# Reading a minibinder interface on a bacterial DUF7710 protein

The surface to be covered on the target, a bacterial DUF7710 domain-containing protein, takes in a helix, a loop bearing serine, alanine and histidine side chains, and neighbouring strands. A 92-residue minibinder lies across it, mainly through its first and fourth helices.

Target sequence: MSRADNRVWVFQGSGSRNVSACFSGKENAERWIRQHALSGLLTAYPIDQPVYDWAVQSQIIRPTKDEQQTAQFIQNFSSAHLEHYHYEAGKEA

Starting binder: MTRRELGHILDFFLRLPQFEGEEFKELFRLVKEYRAAGDDVKKKRRIARNIKKEIEKLQKETENSKEPDPDKELILFGLQEMLSYVNIVLNQ

In silico complex, binder last:
């Protein structure tokens, strides 16, 4: 059982603010992306671990400023340290 | 860290909602140019230097802005992270 089993793979198409698909594994996501020749960003999110909490635990951010502990900061936080892959017309770019 | 990875990281941050504003369009353009340069190492290093300058300009503008912006700290965090990655590539 790998740590990958505790993640969800989320697809956001190029030019869209909407999430359009979630997958339990990268392989199913890539198959769907390839099937429809899709362009976008595929990102793995830890299940039951919000990105801010994950980033603090992983020492990606050390929130020393009060402004980094506000609701606005926490609810909108993301990081490129999340595993992610770019696709162009169905192929990894 | 590779130059291709830098392009992906910068693109990731610039897709976040706090970077939708008009002030970030030049940075977005430079990142798009960087990714389009392919395997041209000399061209990518030149563009990366321009990306660094633009990030530093945006950091100063964001830090010095007197207008309230609920995304200010998210923007500053993202700019600092992007800058740290650019510097890694430029120092290789």
């Amino acid at each position: 059982m790998s740590r990958a089993d505790n993640r969800v793979w989320v697809f956001q198409g190029s030019g869209s603010r909407n999430v359009s698909a979630c997958f339990s594994g990268k392989e199913n996501a890539e198959r769907w992306i390839r099937q429809h020749a899709l362009s976008g960003l595929l990102t793995a999110y830890p299940i039951d671990q919000p990105v801010y909490d994950w980033a603090v635990q992983s020492q990606i951010i050390r929130p020393t400023k009060d402004e980094q502990q506000t609701a606005q900061f926490i609810q909108n936080f993301s990081s490129a340290h999340l595993e992610h892959y770019h696709y162009e017309a169905g192929k990894e770019a | 860290m590779t130059r291709r990875e830098l392009g992906h990281i910068l693109d990731f941050f610039l897709r976040l909602p706090q970077f939708e504003g008009e002030e970030f369009k030049e940075l977005f353009r430079l990142v798009k140019e960087y990714r389009a340069a392919g395997d041209d190492v000399k061209k990518k290093r030149r563009i990366a230097r321009n990306i660094k300058k633009e990030i530093e300009k945006l950091q100063k503008e964001t830090e010095n802005s007197k207008e309230p912006d609920p995304d200010k700290e998210l923007i500053l965090f993202g700019l600092q992270e992007m800058l740290s990655y650019v510097n890694i590539v430029l120092n290789q």

All structures and changes in binding described here come from computation, not experiment.

## 1. Y85F

Relative to the starting design, Y85F is predicted to make a better binder. In helix 4, the binder's Tyr85 hydrogen-bonds to target His81. Phenylalanine lacks the hydroxyl and rests its ring against that histidine instead, which suggests that packing serves this spot better than the polar link. The replacement is carried forward.

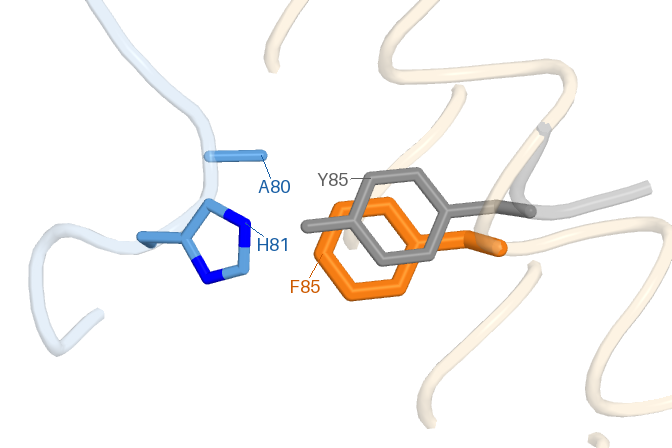
Y85F beside target Ala80 and His81, with the old side chain in gray, the new one in orange and target residues in blue. Each close-up shows one of several predicted models, with close polar atoms joined by dashes; some don't hold up in repeat predictions, and the text doesn't count them.

## 2. F77V

Under F77V, the interface is expected to become weaker than in the best design so far. The binder's Phe77, in helix 4, lies against target Ile61, Phe77 and Ser79. Valine meets target Gln68 and Phe73 instead, and binder Arg15 loses touch with target Leu41. Valine is probably too short to fill the largely hydrophobic space the ring occupies, and phenylalanine stays.

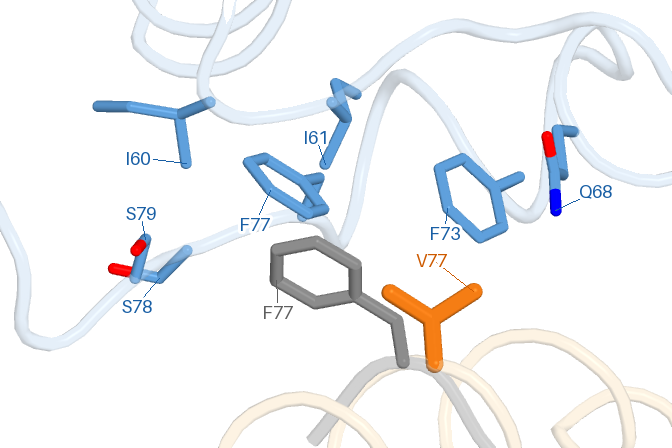
F77V among target Ile61, Gln68, Phe73, Phe77 and Ser79.

## 3. F85L

The predicted status of F85L is greatly diminished affinity versus the best design so far. Binder Phe85 leans on target His81, but the leucine mutant cannot be placed reliably on the target, so there are no new contacts to read. Hydrophobicity alone seems insufficient here, and the flat aromatic ring is kept.

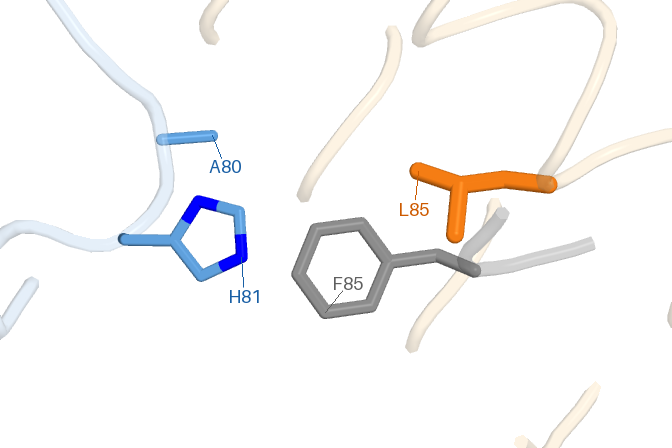
F85L with target Ala80 and His81.

## 4. R4A

When R4A is modelled, the stability of the complex is essentially unaffected. Binder Arg4, in helix 1, touches the target's terminal Ala93, whereas alanine only grazes target His84. Nearby contacts rearrange: target His86 gains a backbone hydrogen bond with binder His8 and loses its hydrogen bond with binder Asp11. Such exchanges may cancel out. The replacement is not adopted.

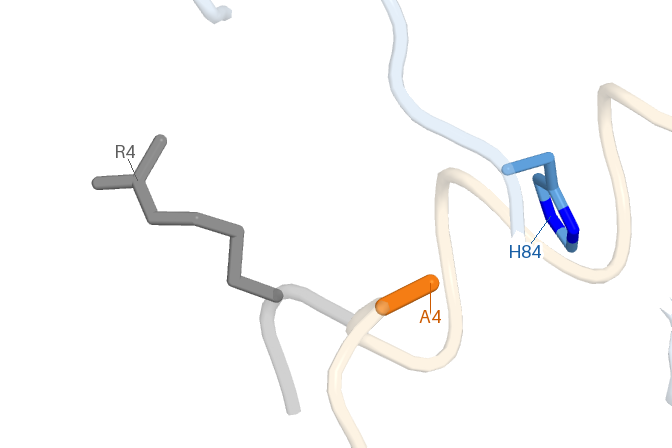
R4A near target His84, with the old binder laid onto the new pose.

## 5. F13T

With F13T, computed binding comes out much stronger than for the best design so far. Binder Phe13, in helix 1, presses on target Ser79 and Ala80, while threonine hardly reaches Ala80. Reduced contact does not itself explain the gain, though the bulky ring may have crowded the target loop. F13T is carried forward alongside Y85F.

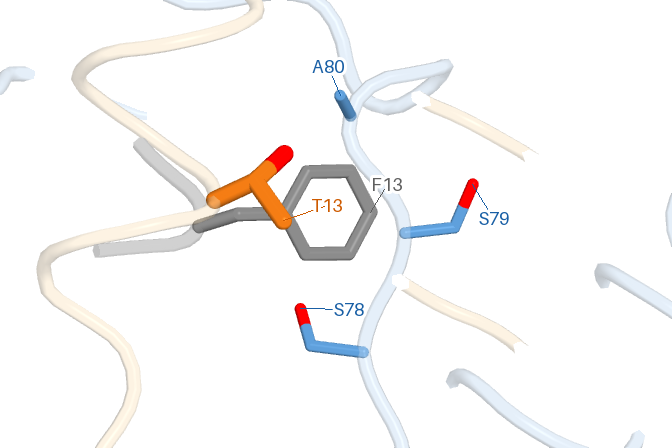
F13T facing target Ser78, Ser79 and Ala80.

## 6. I9R/D71F

The I9R/D71F mutant is predicted to bind about as well as the best design so far. In helix 1, binder Arg9 touches target Ala80 just as isoleucine does. In helix 4, binder Phe71 gives up aspartate's hydrogen bond to target Gln72 and merely brushes Gln72 and Asn76. Binder Phe85 also reaches target Ala80. The replacements may be individually neutral or may offset each other, and neither is kept.

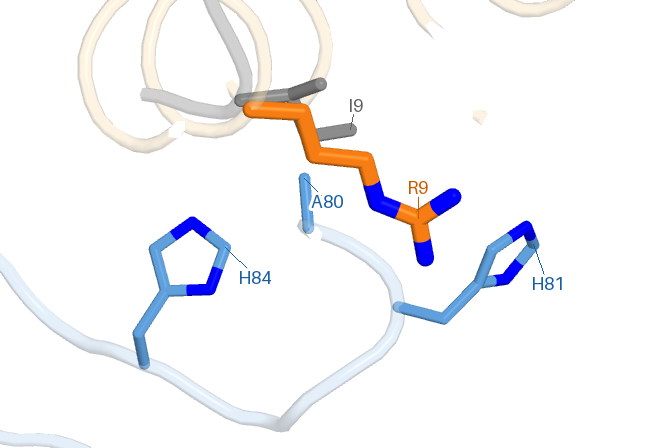
I9R near target Ala80, His81 and His84.

## 7. D71E

Relative to the best design so far, D71E is predicted to make an equivalent binder. Glutamate preserves the charge, but the longer side chain trades the hydrogen bond to target Gln72 for a glancing contact. Either that bond matters little, or new packing compensates, such as binder Pro68 against target Glu67. The binder retains Asp71.

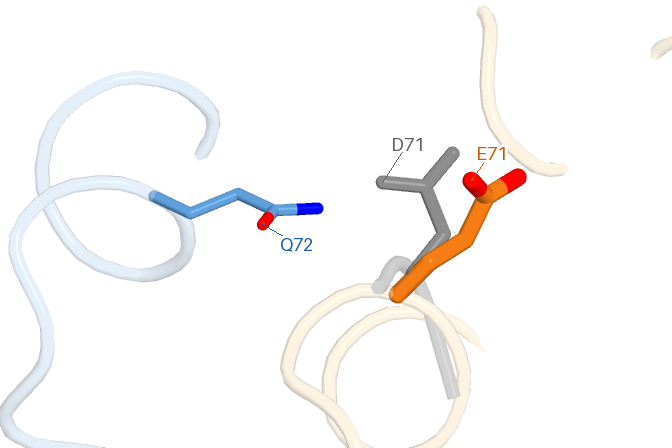
D71E next to target Gln72.

## 8. R4V/F77I

Under R4V/F77I, the modelled interface becomes much weaker. Binder Arg4 hydrogen-bonds to the backbone of target Ala93, whereas valine finds no lasting partner. Binder Ile77 still meets target Ile61 but exchanges target Phe77 for Phe73. Since R4A is tolerated and F77V is not, losing the ring is the likelier cause, although this pair cannot prove it. Both replacements are dropped.

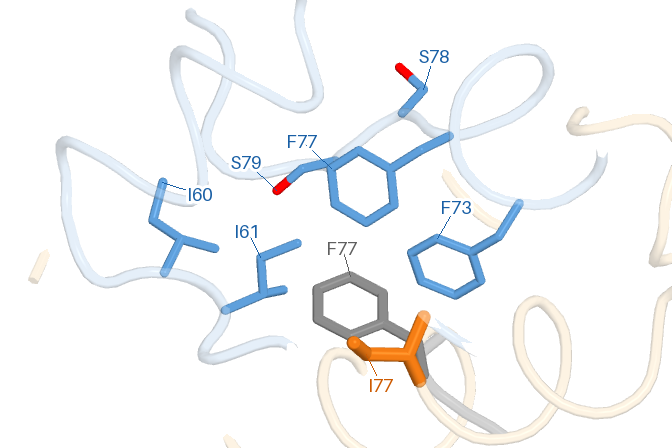
F77I among target Ile60, Ile61, Phe73 and Phe77.

## 9. L74Y

For L74Y, predicted affinity is diminished versus the best design so far. Binder Leu74, in helix 4, nestles against target Phe73, Asn76 and Phe77. Tyrosine keeps the aromatic partners, leaves Asn76 and hydrogen-bonds to the backbone of target Ser78. Further contacts appear elsewhere, so the loss has no obvious explanation; perhaps the larger side chain fits awkwardly or its hydroxyl is costly to bury. Leucine stays.

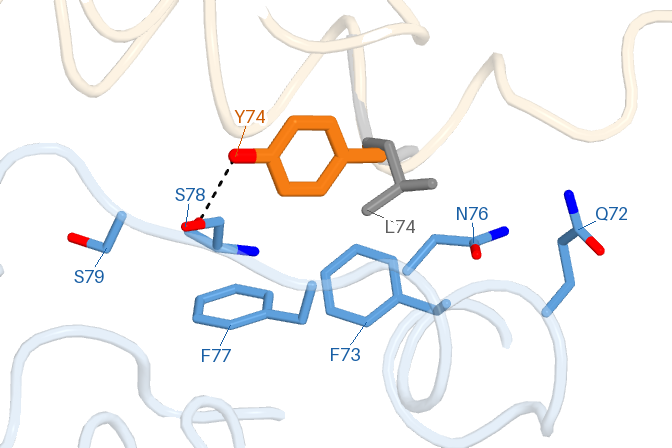
L74Y with target Phe73, Asn76, Phe77 and Ser78.

## 10. F12E/R35N

When F12E/R35N is modelled, the complex is strongly destabilized. Binder Phe12, in helix 1, spans target Leu41, Thr43, Ser79, Ala80 and His84, of which glutamate retains only Leu41. Binder Arg35, in helix 2, skims target His86 and Ala93, and asparagine loses even that. Hydrogen bonds from binder Arg4 and Asp11 also disappear. Placing a charge in the ring's site is plausibly the main cost, though it is not tested alone. The pair is rejected.

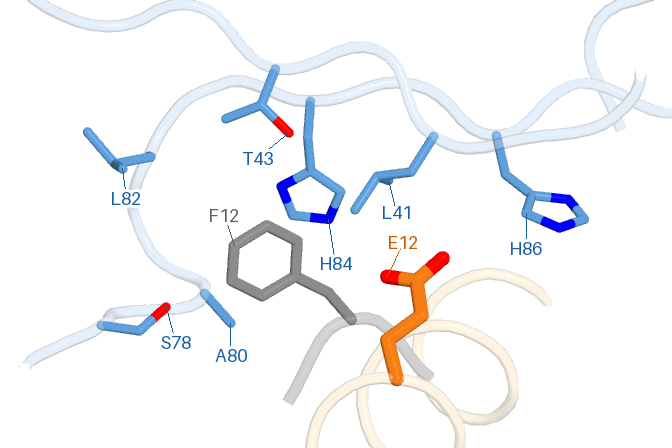
F12E among target Leu41, Thr43, Ala80 and His84.

## 11. F12N/E81L

With F12N/E81L, predicted binding comes out much weaker than for the best design so far. Besides the Phe12 ring, the binder loses Glu81 of helix 4, which hydrogen-bonds to target Ser79 and the backbone of Ala80 and touches His81. No dependable arrangement of the complex emerges. Both helices probably lose their hold on the target loop, but the effects cannot be separated, and neither replacement is kept.

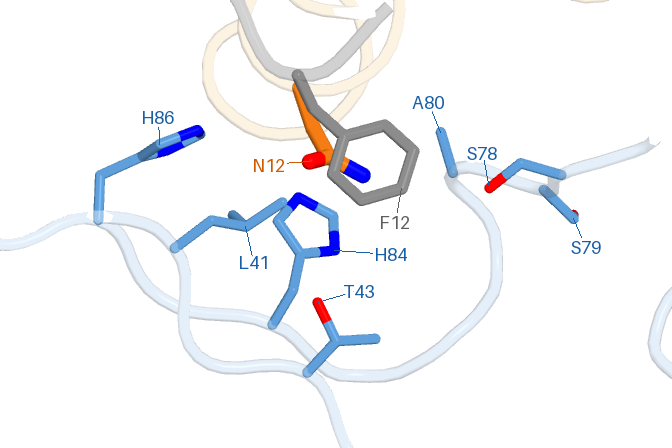
F12N with target Leu41, Thr43, Ser79, Ala80 and His84.

## 12. I9F

The I9F mutant is expected to bind less avidly than the best design so far. Phenylalanine keeps isoleucine's contact with target Ala80 and adds His81. However, binder Glu81 loses its hydrogen bonds to target Ser79 and the Ala80 backbone. The ring appears to gain its contact at the expense of a neighbouring polar network, and it is not adopted.

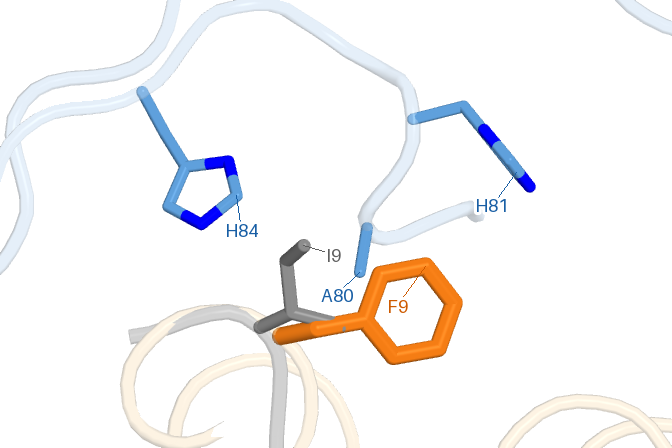
I9F beside target Ala80, His81 and His84.

## 13. I9K/F28K

Relative to the best design so far, I9K/F28K is predicted to make a better binder. Binder Lys9 preserves the packing against target Ala80 and adds a hydrogen bond to its backbone, as suits a flexible chain tipped with a donor. Binder Phe85 also gains contact with that alanine. Position 28, in helix 2, stays clear of persistent contact before and after. Lys9 offers the more visible explanation, but an indirect effect of Lys28 remains possible. Both are carried forward.

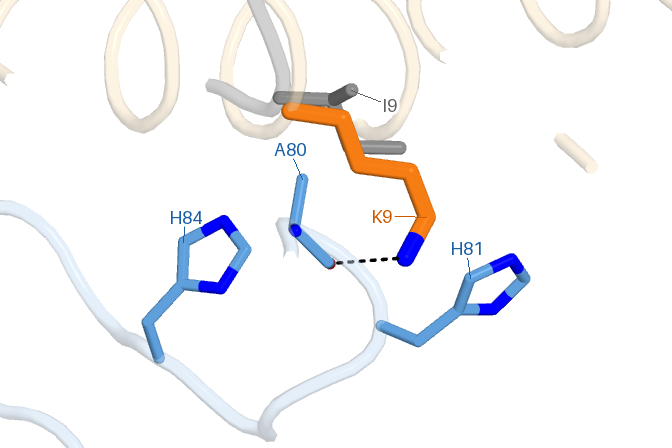
I9K beside target Ala80, His81 and His84.

## 14. P70H/F85V

Under P70H/F85V, the interface is expected to become weaker. In a binder loop, His70 contacts target Gln72 as proline does, though binder Asp71 loses its hydrogen bond to that glutamine. Binder Val85 scarcely reaches target His81, whereas phenylalanine covers both Ala80 and His81. This agrees with F85L in pointing to a need for the ring, but removing proline may also loosen the loop. Neither replacement is kept.

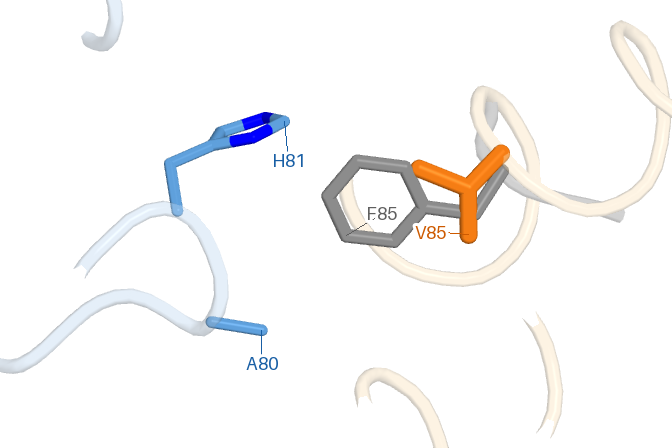
F85V with target Ala80 and His81.

## 15. E73S

For E73S, predicted affinity is retained from the best design so far. Binder Glu73, in helix 4, forms a salt bridge with target Lys65 and lies against target Glu67 and Phe73. Serine keeps the packing without the bridge, suggesting that the charge pair adds little, as is common where water competes. With no gain, glutamate stays.

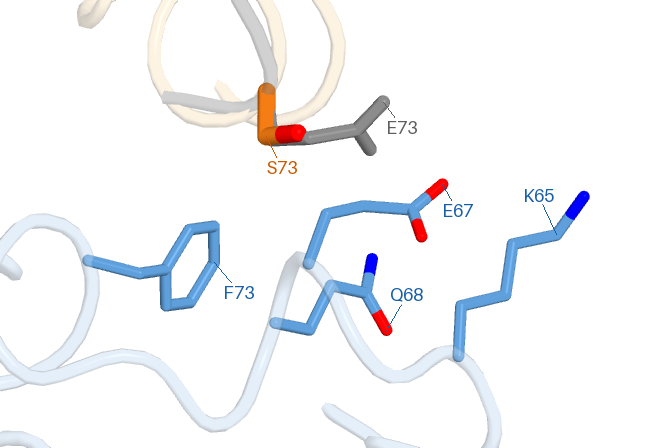
E73S among target Lys65, Glu67, Gln68 and Phe73.

## 16. F12L/R35N

When F12L/R35N is modelled, the complex is destabilized. Binder Leu12 holds on to target Leu41, Ala80 and His84 but misses Thr43 and Ser79. Binder Asn35 again has no stable partner, and binder His8 loses a backbone hydrogen bond with target His84. The setback is smaller than with F12E/R35N, so leucine may partly stand in for the ring, although the parent designs differ. The pair is dropped.

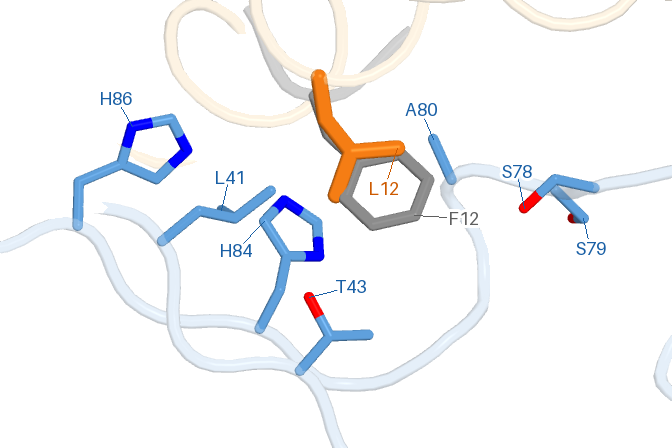
F12L among target Leu41, Thr43, Ser79, Ala80 and His84.

## 17. H8S/K9I

With H8S/K9I, computed binding comes out weaker than for the best design so far. Binder His8, in helix 1, rests on target His86 and hydrogen-bonds to the backbone of Ala93; serine swaps these contacts for hydrogen bonds to target His84 and His86. Restoring binder Ile9 removes the bond to the target's Ala80 backbone. Binder Arg4 also loses its bond to target Ala93, and binder Phe85 its contact with Ala80. Either replacement could be responsible, and neither is kept.

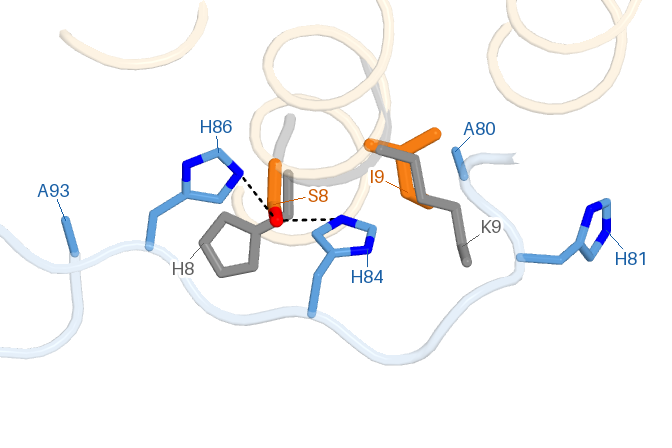
H8S/K9I with target Ala80, His81, His84, His86 and Ala93.

## What this target wants from a binder

The best design overall is I9K/F13T/F28K/Y85F. It is predicted to bind far better than the starting design, with a confidently modelled interface.

Final binder: MTRRELGHKLDFTLRLPQFEGEEFKELKRLVKEYRAAGDDVKKKRRIARNIKKEIEKLQKETENSKEPDPDKELILFGLQEMLSFVNIVLNQ

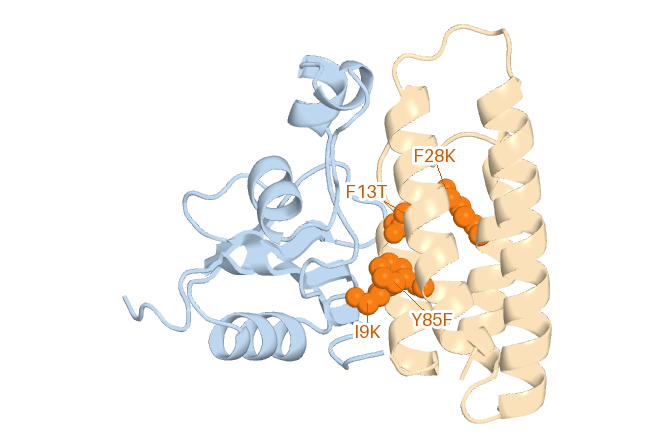
The whole final complex, with the target in pale blue, the binder in pale orange and side chains that differ from the start as orange spheres.

The predictions favor phenylalanine at three binder positions: 12, between target Leu41, Ala80 and His84; 77, against target Ile61 and Phe77; and 85, on target Ala80 and His81. Every mutant that removes one of these rings fares worse, though position 12 is only changed in pairs. At binder position 74, leucine is preferred to tyrosine.

Around target Ser79 and Ala80, the models favor a small threonine at binder position 13, a hydrogen-bonding glutamate at 81, and lysine at 9, whose gain comes together with lysine at 28. Phenylalanine at 9 or 13 is best avoided. Binder positions 4, 71 and 73 appear more forgiving, each accepting a replacement with little predicted change. Against this surface, the predictions favor well-fitted rings and an uncrowded target loop over simply adding contacts.